# Mutating a minibinder against a thioesterase domain-containing protein

The target is a thioesterase domain-containing protein from Bacillota.

Target sequence: MGNRESFEANMRRRIEAIRHMSDHSIFNELRGTIIDYNYDKKSLTMEFYAGDFHRNGFNIMFGGSLVGMFDITFGTLTSGLGDYDIAPTVQLSTSFLKGIPIGSTVTVKVEAVSTGKTIMNFMGKAFVGEELVGSATGIFKTPRPFKSYH

Starting binder sequence: MSYFEGLTEEEKAEMLKVARKLRDELARLYKEKHGKPPPASLMFRFFHEAMELYRTSPDFEKASEKLIEKYLEEPR

The predicted pose of the binder on its target:
Amino acid sequence: MGNRESFEANMRRRIEAIRHMSDHSIFNELRGTIIDYNYDKKSLTMEFYAGDFHRNGFNIMFGGSLVGMFDITFGTLTSGLGDYDIAPTVQLSTSFLKGIPIGSTVTVKVEAVSTGKTIMNFMGKAFVGEELVGSATGIFKTPRPFKSYH
Amino acid sequence: MSYFEGLTEEEKAEMLKVARKLRDELARLYKEKHGKPPPASLMFRFFHEAMELYRTSPDFEKASEKLIEKYLEEPR
């Protein structure tokens, strides 16, 4: 389990790594910008853009894209709190409260509800402007440490 | 380097406010020019370059106009 210093260092590394990812993957269209993070609150805010790629048949963002935005945000926070590179998703439940127009900026705010050695539980909300458009809960695994060199 | 490094909370809030305004302006102009919103990957790159420009440019207003023009011309 990490501390404030390792958490903030992890966030800085992720900011740098995300900026340089260039692989042709779904993450090109689901890249989130880290906007804010707070160790004491165990919280993270990311922003995503609902670009044209995410359109369903009604010029509204595909619901799976919102699930992906929550997954990325929860995983980023899990990895930061545990000071790991990867945090596998165990469970994610999303409520779709309002349609998200293509061209919207989606603000995803998440926080840890409980943190343990191997499992963390989260809650999150998604906004367009001040409008609540979705909510989620998540369960994430913290992988066993393998960074030790011996 | 973190785009928040060395900033107070007030300075961070101002940078984000300015960068978000530029992002919204690009999105409007891009849609006007290309008939659809920009891809998320383009907006991601633009937003990060806008924050970097805010931190490093001696003439942000002039530099930001050039940044918008650059991204309006991208064929993606």

All structures and outcomes here are computational predictions, judged at the binding interface, and none is measured.

## S2Q

What happens when the binder's Ser2, a loop residue resting against target Arg12, becomes glutamine?

The prediction is about level, so the starting sequence remains the working design. Gln2 also reaches target Ile15, but binder Met1 loses its backbone hydrogen bond to target Glu16, perhaps offsetting the gain.

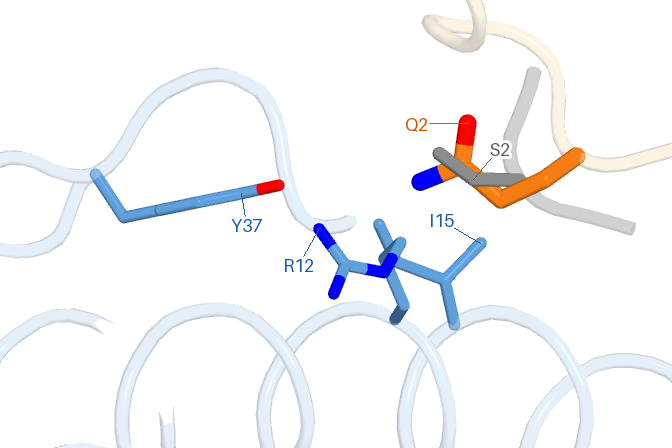
S2Q, with the old side chain gray, the new one orange, and target Arg12, Ile15 and Tyr37 blue. Here and below, any dashes link polar atoms that lie close in one sampled model; the description keeps to bonds found in a majority of the models.

## S2Q and K36S

What if S2Q is joined by serine at binder Lys36, a loop residue that grazes target Asp52?

This variant is also computed to be roughly neutral and is set aside. Gln2 only brushes target Ile15 and Glu16, and Ser36 makes no lasting contact.

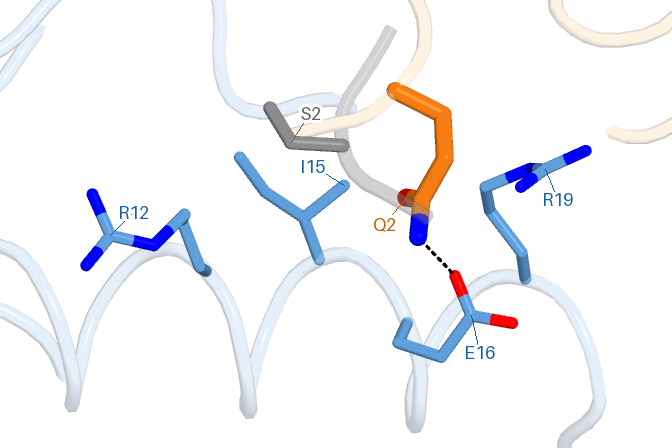
S2Q with target Arg12, Ile15, Glu16 and Arg19.

## H48F

How does phenylalanine fare in place of His48, which meets target Arg19 and Thr33 from the binder's second helix?

It comes out about even in the prediction and is not kept. Phe48 holds on to Arg19 and exchanges Thr33 for target Ile15, suggesting that either ring fits here.

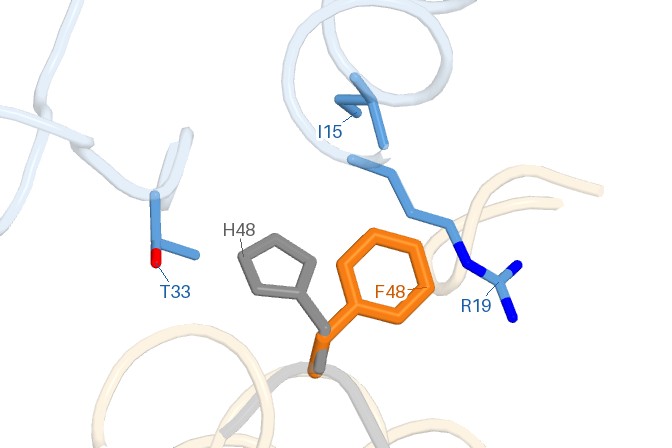
H48F with target Ile15, Arg19 and Thr33.

## Y3K

What does lysine do at binder Tyr3, a loop residue that touches target Ile15 and hydrogen-bonds to the backbone of target Ile34?

The mutation is expected to hurt and is dropped. Lys3 still meets Ile15, but the hydrogen bond disappears. Tyrosine's rigid ring probably positions its hydroxyl in a way that a flexible lysine cannot copy.

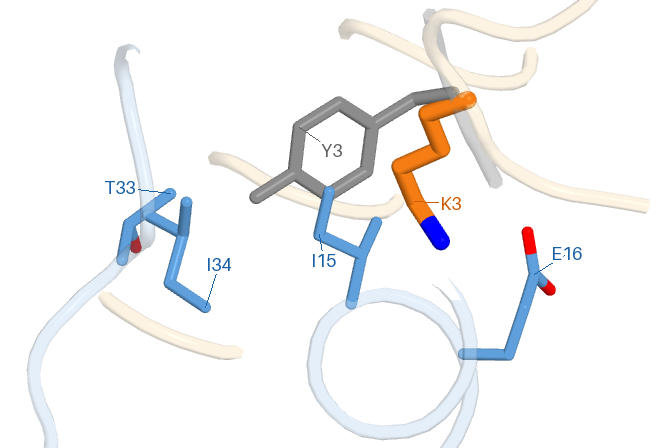
Y3K with target Ile15, Glu16, Thr33 and Ile34.

## R20E and S41H

Arg20, in the binder's first helix, forms a salt bridge with target Glu47, while Ser41, in the second, touches target Asn28 and hydrogen-bonds to Glu29. What if they become glutamate and histidine?

The variant is predicted to bind far worse and is discarded. It has no reliable placement on the target. Glu20 may repel Glu47, and histidine may crowd serine's spot, but their effects cannot be separated.

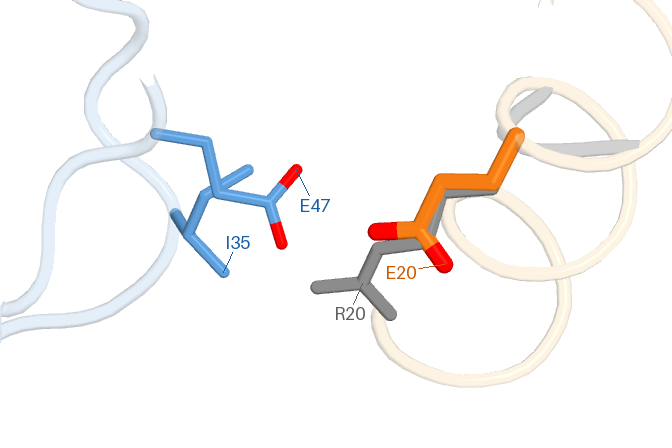
R20E, overlaid on the working design's pose, with target Ile35 and Glu47.

## F4Q

What follows when the binder's loop residue Phe4, lying against target Ile35, becomes glutamine?

This is computed to be unfavorable, so Phe4 stays. Gln4 hardly reaches Ile35, and binder Ser2 loses contact with target Arg12. A polar amide is probably a poor cover for the hydrophobic isoleucine.

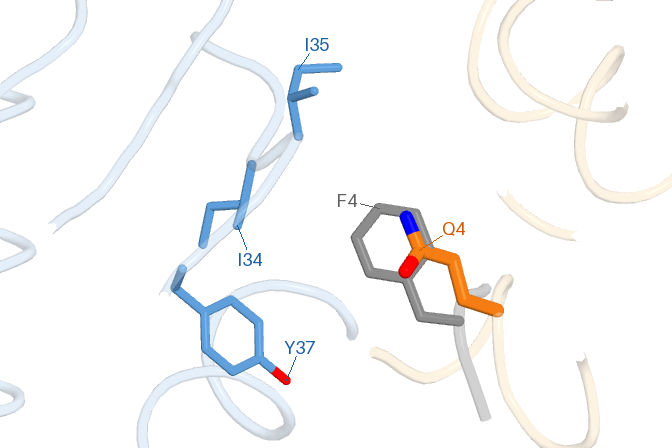
F4Q with target Ile34, Ile35 and Tyr37.

## K36S

What does serine alone do at binder Lys36, with its glancing contact to target Asp52?

The prediction hardly moves, and the working design is unchanged. Ser36 has no steady partner, which suggests that lysine's charge contributes little in this setting.

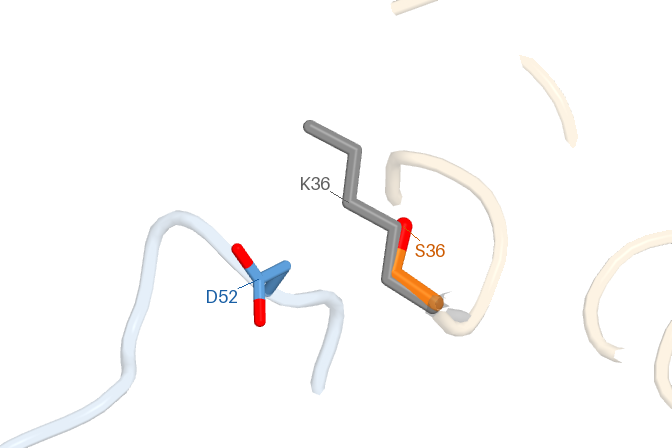
K36S with target Asp52.

## F44R and H48K

In the binder's second helix, Phe44 covers target Ile18, Arg31 and Gly32, and His48 meets target Arg19 and Thr33. How do arginine and lysine compare?

They come out behind in the prediction and are not kept. Arg44 loses Ile18, while Lys48 hydrogen-bonds to the backbone of target Ile15 but sits near the positive Arg19. Lost hydrophobic contact and charge repulsion could both contribute.

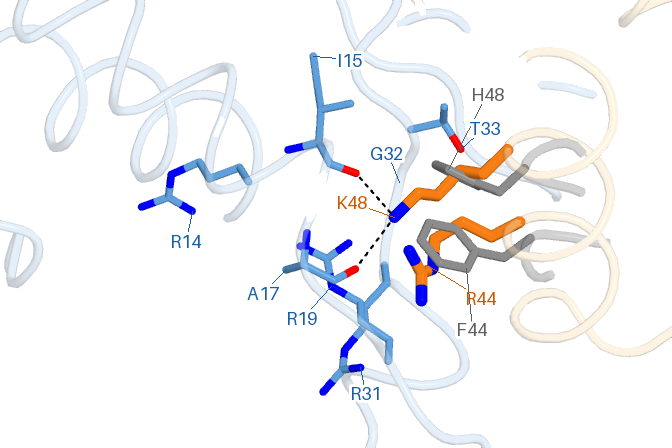
F44R and H48K with target Ile15, Arg19, Arg31, Gly32 and Thr33.

## K12D, L16A and K36Q

In the binder's first helix, Lys12 forms a salt bridge with target Asp36, and Leu16 leans on target Ile35. What if they become aspartate and alanine, while binder Lys36, near target Asp52, becomes glutamine?

The combination is expected to hurt greatly and is dropped. No dependable bound arrangement emerges. Asp12 plausibly repels target Asp36, and alanine may leave Ile35 uncovered, though no single mutation can be blamed.

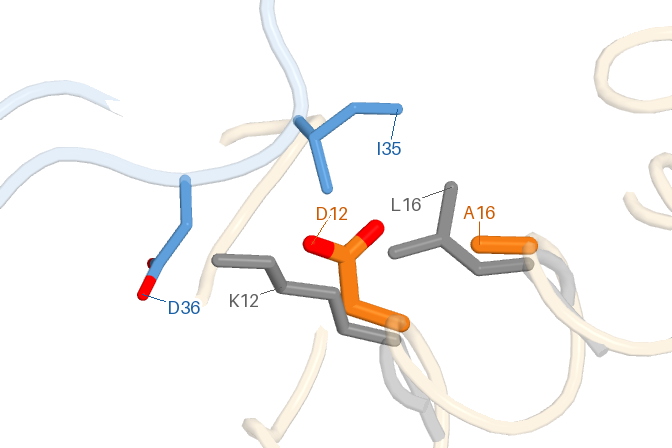
K12D and L16A, overlaid on the working design's pose, with target Ile35 and Asp36.

## K36E and F44Y

What about glutamate at binder Lys36, beside target Asp52, together with tyrosine at binder Phe44, over target Ile18, Arg31 and Gly32?

The variant is predicted to bind about as well and is not adopted. Tyr44 keeps the ring's contacts and adds target Arg19 and Thr33, while Glu36 brings a like charge near Asp52. The effects may cancel, or both may be small.

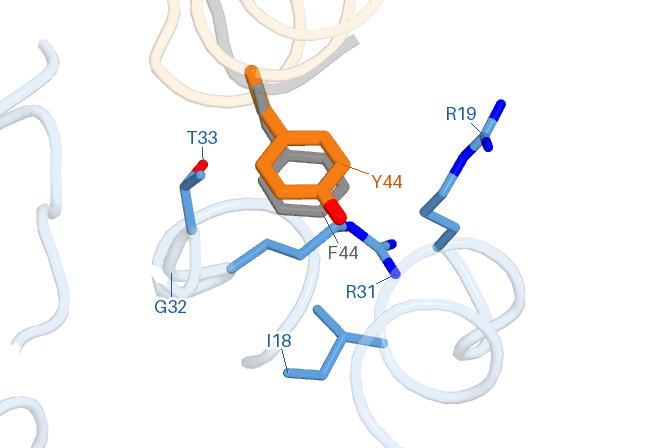
F44Y with target Ile18, Arg19, Arg31, Gly32 and Thr33.

## F4V and F47M

Binder Phe4 touches target Ile35, and Phe47, in the binder's second helix, touches target Thr33 and Ile35. What happens with valine and methionine in their places?

The pair is computed to be unfavorable and is left behind. Val4 shifts to target Asp36 and Tyr37, and Met47 retains only Thr33. As with F4Q, poorer coverage of Ile35 is a likely cause.

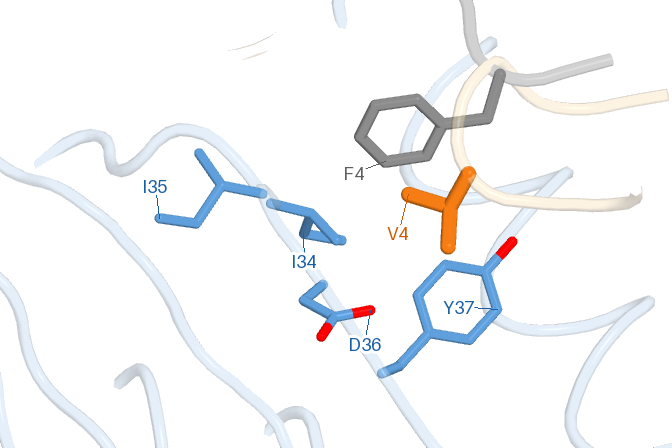
F4V with target Ile34, Ile35, Asp36 and Tyr37.

## P37V

What does valine do at the binder's Pro37, which meets target Tyr49, Ile102 and Gly103 from the loop between the first two helices?

The variant is predicted to bind better and becomes the working design. Val37 keeps Gly103 and trades the other contacts for target Gly51 and Asp52. Removing proline's backbone constraint may let the loop settle more comfortably while staying hydrophobic.

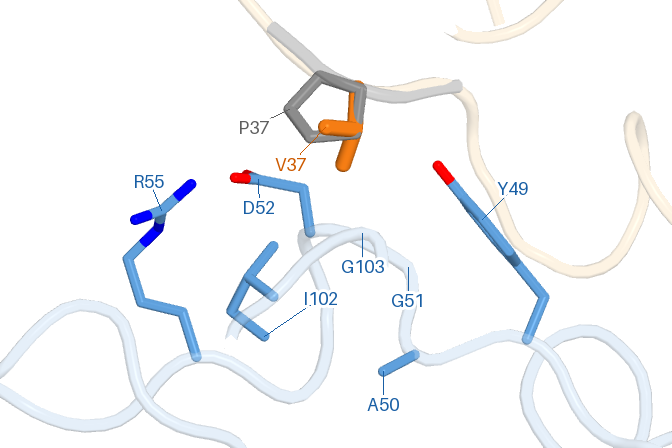
P37V with target Tyr49, Gly51, Asp52, Ile102 and Gly103.

## S2Q, M15L and S41N

Binder Ser2 now touches target Arg12 and Ile15, binder Met15 in the first helix has no steady target contact, and binder Ser41 hydrogen-bonds with target Asn28 and Glu29. What if they become glutamine, leucine and asparagine?

The variant comes out ahead in the prediction, and all three mutations are carried forward. Gln2 hydrogen-bonds to target Glu16. Asn41 keeps the backbone bond with Asn28 and swaps Glu29 for target Asp23 and Arg31, while Leu15 still has no steady partner. An amide can both donate and accept hydrogen bonds, which may suit that mixed-charge patch. S2Q alone was neutral earlier, but that does not establish which mutation matters here.

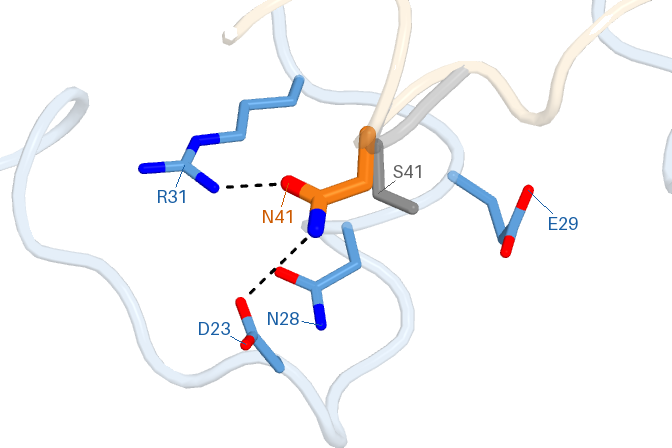
S41N with target Asp23, Asn28, Glu29 and Arg31.

## D24E and K36S

Asp24, in the binder's first helix, has no steady target contact, and binder Lys36 now rests against target Asp52. What do glutamate and serine bring?

Together they are expected to help, and both enter the working design. Ser36 still touches Asp52, and Glu24 finds no target partner. Binder Pro38 gains a backbone-to-backbone hydrogen bond with Asp52, and binder Arg23 reaches target Tyr49. The loop may seat better, but the mutated residues' own contacts do not explain the gain, and K36S was neutral in the starting design.

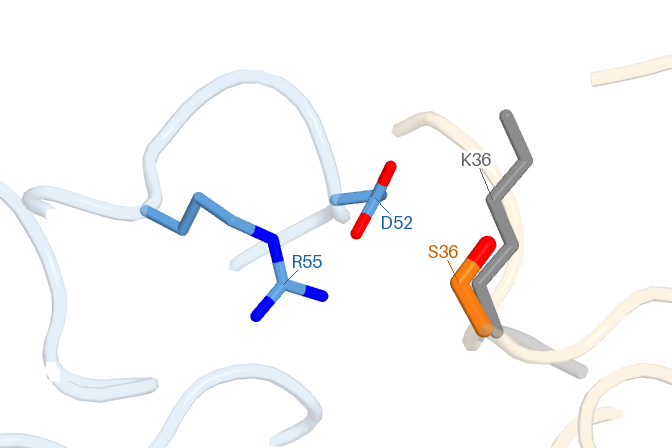
K36S with target Asp52 and Arg55.

## S36E and P38S

Binder Ser36 touches target Asp52, and binder Pro38 bonds to its backbone. How does the loop respond to glutamate and serine at these positions?

The variant is computed to be strongly unfavorable and is discarded. Ser38 preserves the backbone bond, but Glu36 lies near the negative Asp52. Glutamate here was tolerated alongside F44Y, so repulsion alone is an incomplete explanation. The altered loop may be more sensitive to it, or proline's stiffness may matter at position 38.

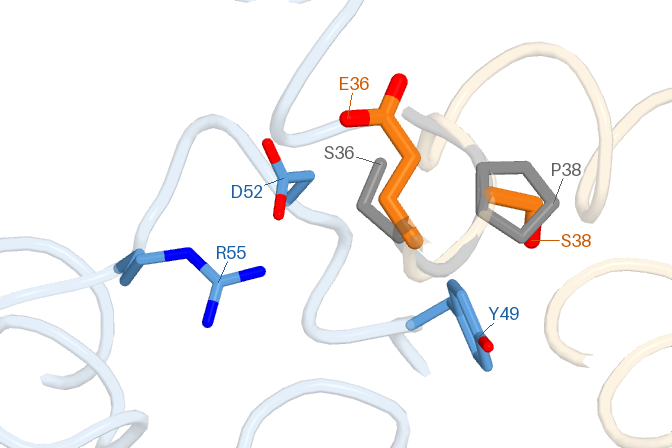
P38S and S36E with target Tyr49, Asp52 and Arg55.

## Q2Y

Binder Gln2 touches target Arg12 and Ile15 and hydrogen-bonds to target Glu16 and the Arg12 backbone. What changes with tyrosine?

The variant is predicted to bind worse, so Gln2 stays. Tyr2 lies against the same residues without the hydrogen bonds. Their loss seems to outweigh gains elsewhere, including a salt bridge from binder Glu5 to target Arg12.

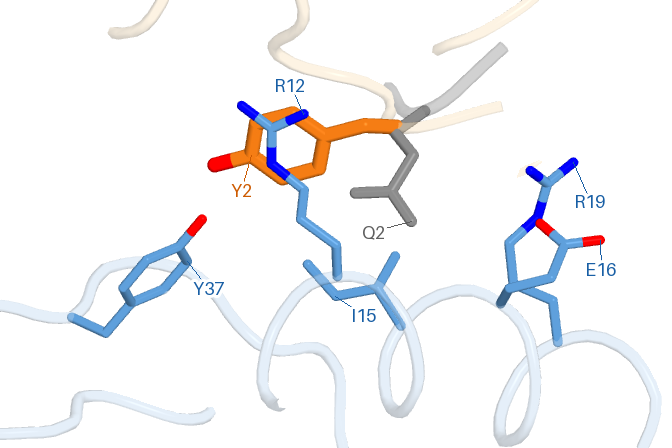
Q2Y with target Arg12, Ile15, Glu16, Arg19 and Tyr37.

## Y3G and R20Q

Binder Tyr3 now contacts target Ile15, Arg19, Thr33 and the Ile34 backbone, while binder Arg20 pairs with target Glu47. What if they become glycine and glutamine?

This variant comes out far behind in the prediction and is dropped. Gly3 makes no lasting contact, and Gln20 hydrogen-bonds to target Thr105 instead of forming the salt bridge. Either loss could be costly, in keeping with the earlier variants at these positions.

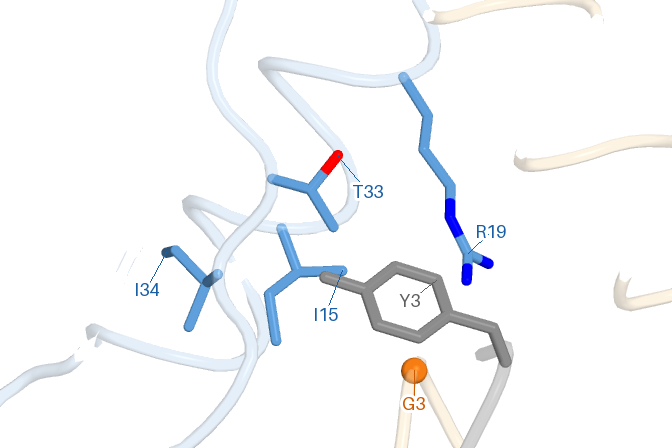
Y3G with target Ile15, Arg19, Thr33 and Ile34.

## S36Y and V37R

Binder Ser36 meets target Asp52, and binder Val37 sits among target Tyr49, Gly51, Asp52 and Gly103. How do tyrosine and arginine fare there?

They are expected to hurt badly, and the working design stands. Tyr36 only skims Asp52. Arg37 forms a salt bridge with it, but approaches the positive target Arg55 and gives up Tyr49, Gly51 and Gly103. Bulk and repulsion may outweigh the new charge pair.

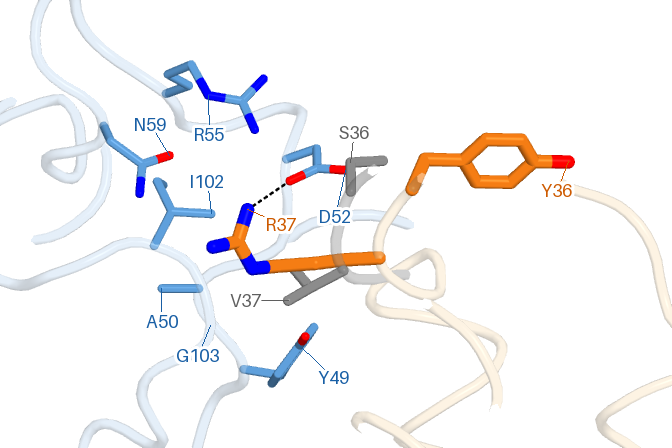
V37R and S36Y with target Tyr49, Asp52, Arg55, Ile102 and Gly103.

## S2Q, M15L, D24E, K36S, P37V and S41N together

The best design overall carries these six mutations and is predicted to bind far better than the starting design, with a confidently modelled interface.

Final binder sequence: MQYFEGLTEEEKAELLKVARKLREELARLYKEKHGSVPPANLMFRFFHEAMELYRTSPDFEKASEKLIEKYLEEPR

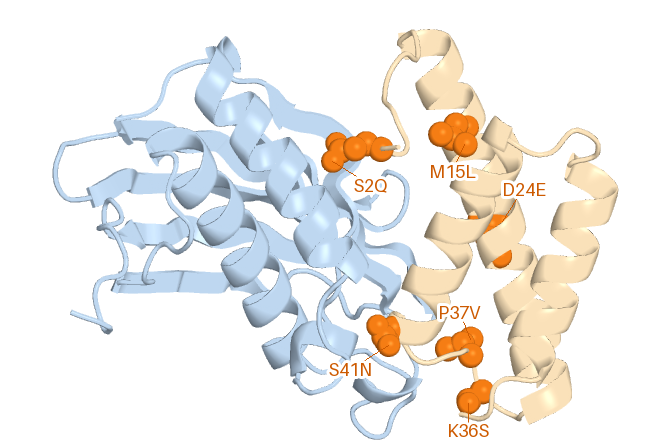
The whole final complex, with the target pale blue, the binder pale orange and side chains that differ from the start as orange spheres.

## What does this target want from a binder?

The predictions favor hydrophobic cover along the target strand from Thr33 to Ile35. Binder Phe4 and Leu16 cover Ile35, and binder Tyr3 adds a ring and a hydrogen bond to the strand's backbone. An aromatic residue at binder position 44 appears to suit target Ile18, Arg31 and Gly32, while position 48 accepts histidine or phenylalanine.

Around this patch, the favored design sets positive side chains against acids: binder Lys12 with target Asp36, and binder Arg20 and Arg23 with target Glu47. Amides at binder positions 2 and 41 supply hydrogen bonds, and a compact Ser36, Val37, Pro38 binder loop fits beside target Asp52. Of the gains, only that of Val37 is shown in isolation.

The predictions disfavor removing the rings at binder positions 3 and 4, or replacing Gln2 with tyrosine. On the less direct evidence of combined mutations, they also argue against acids at binder positions 12 and 20, positive charges at 44 and 48, and bulky or charged replacements in the compact loop.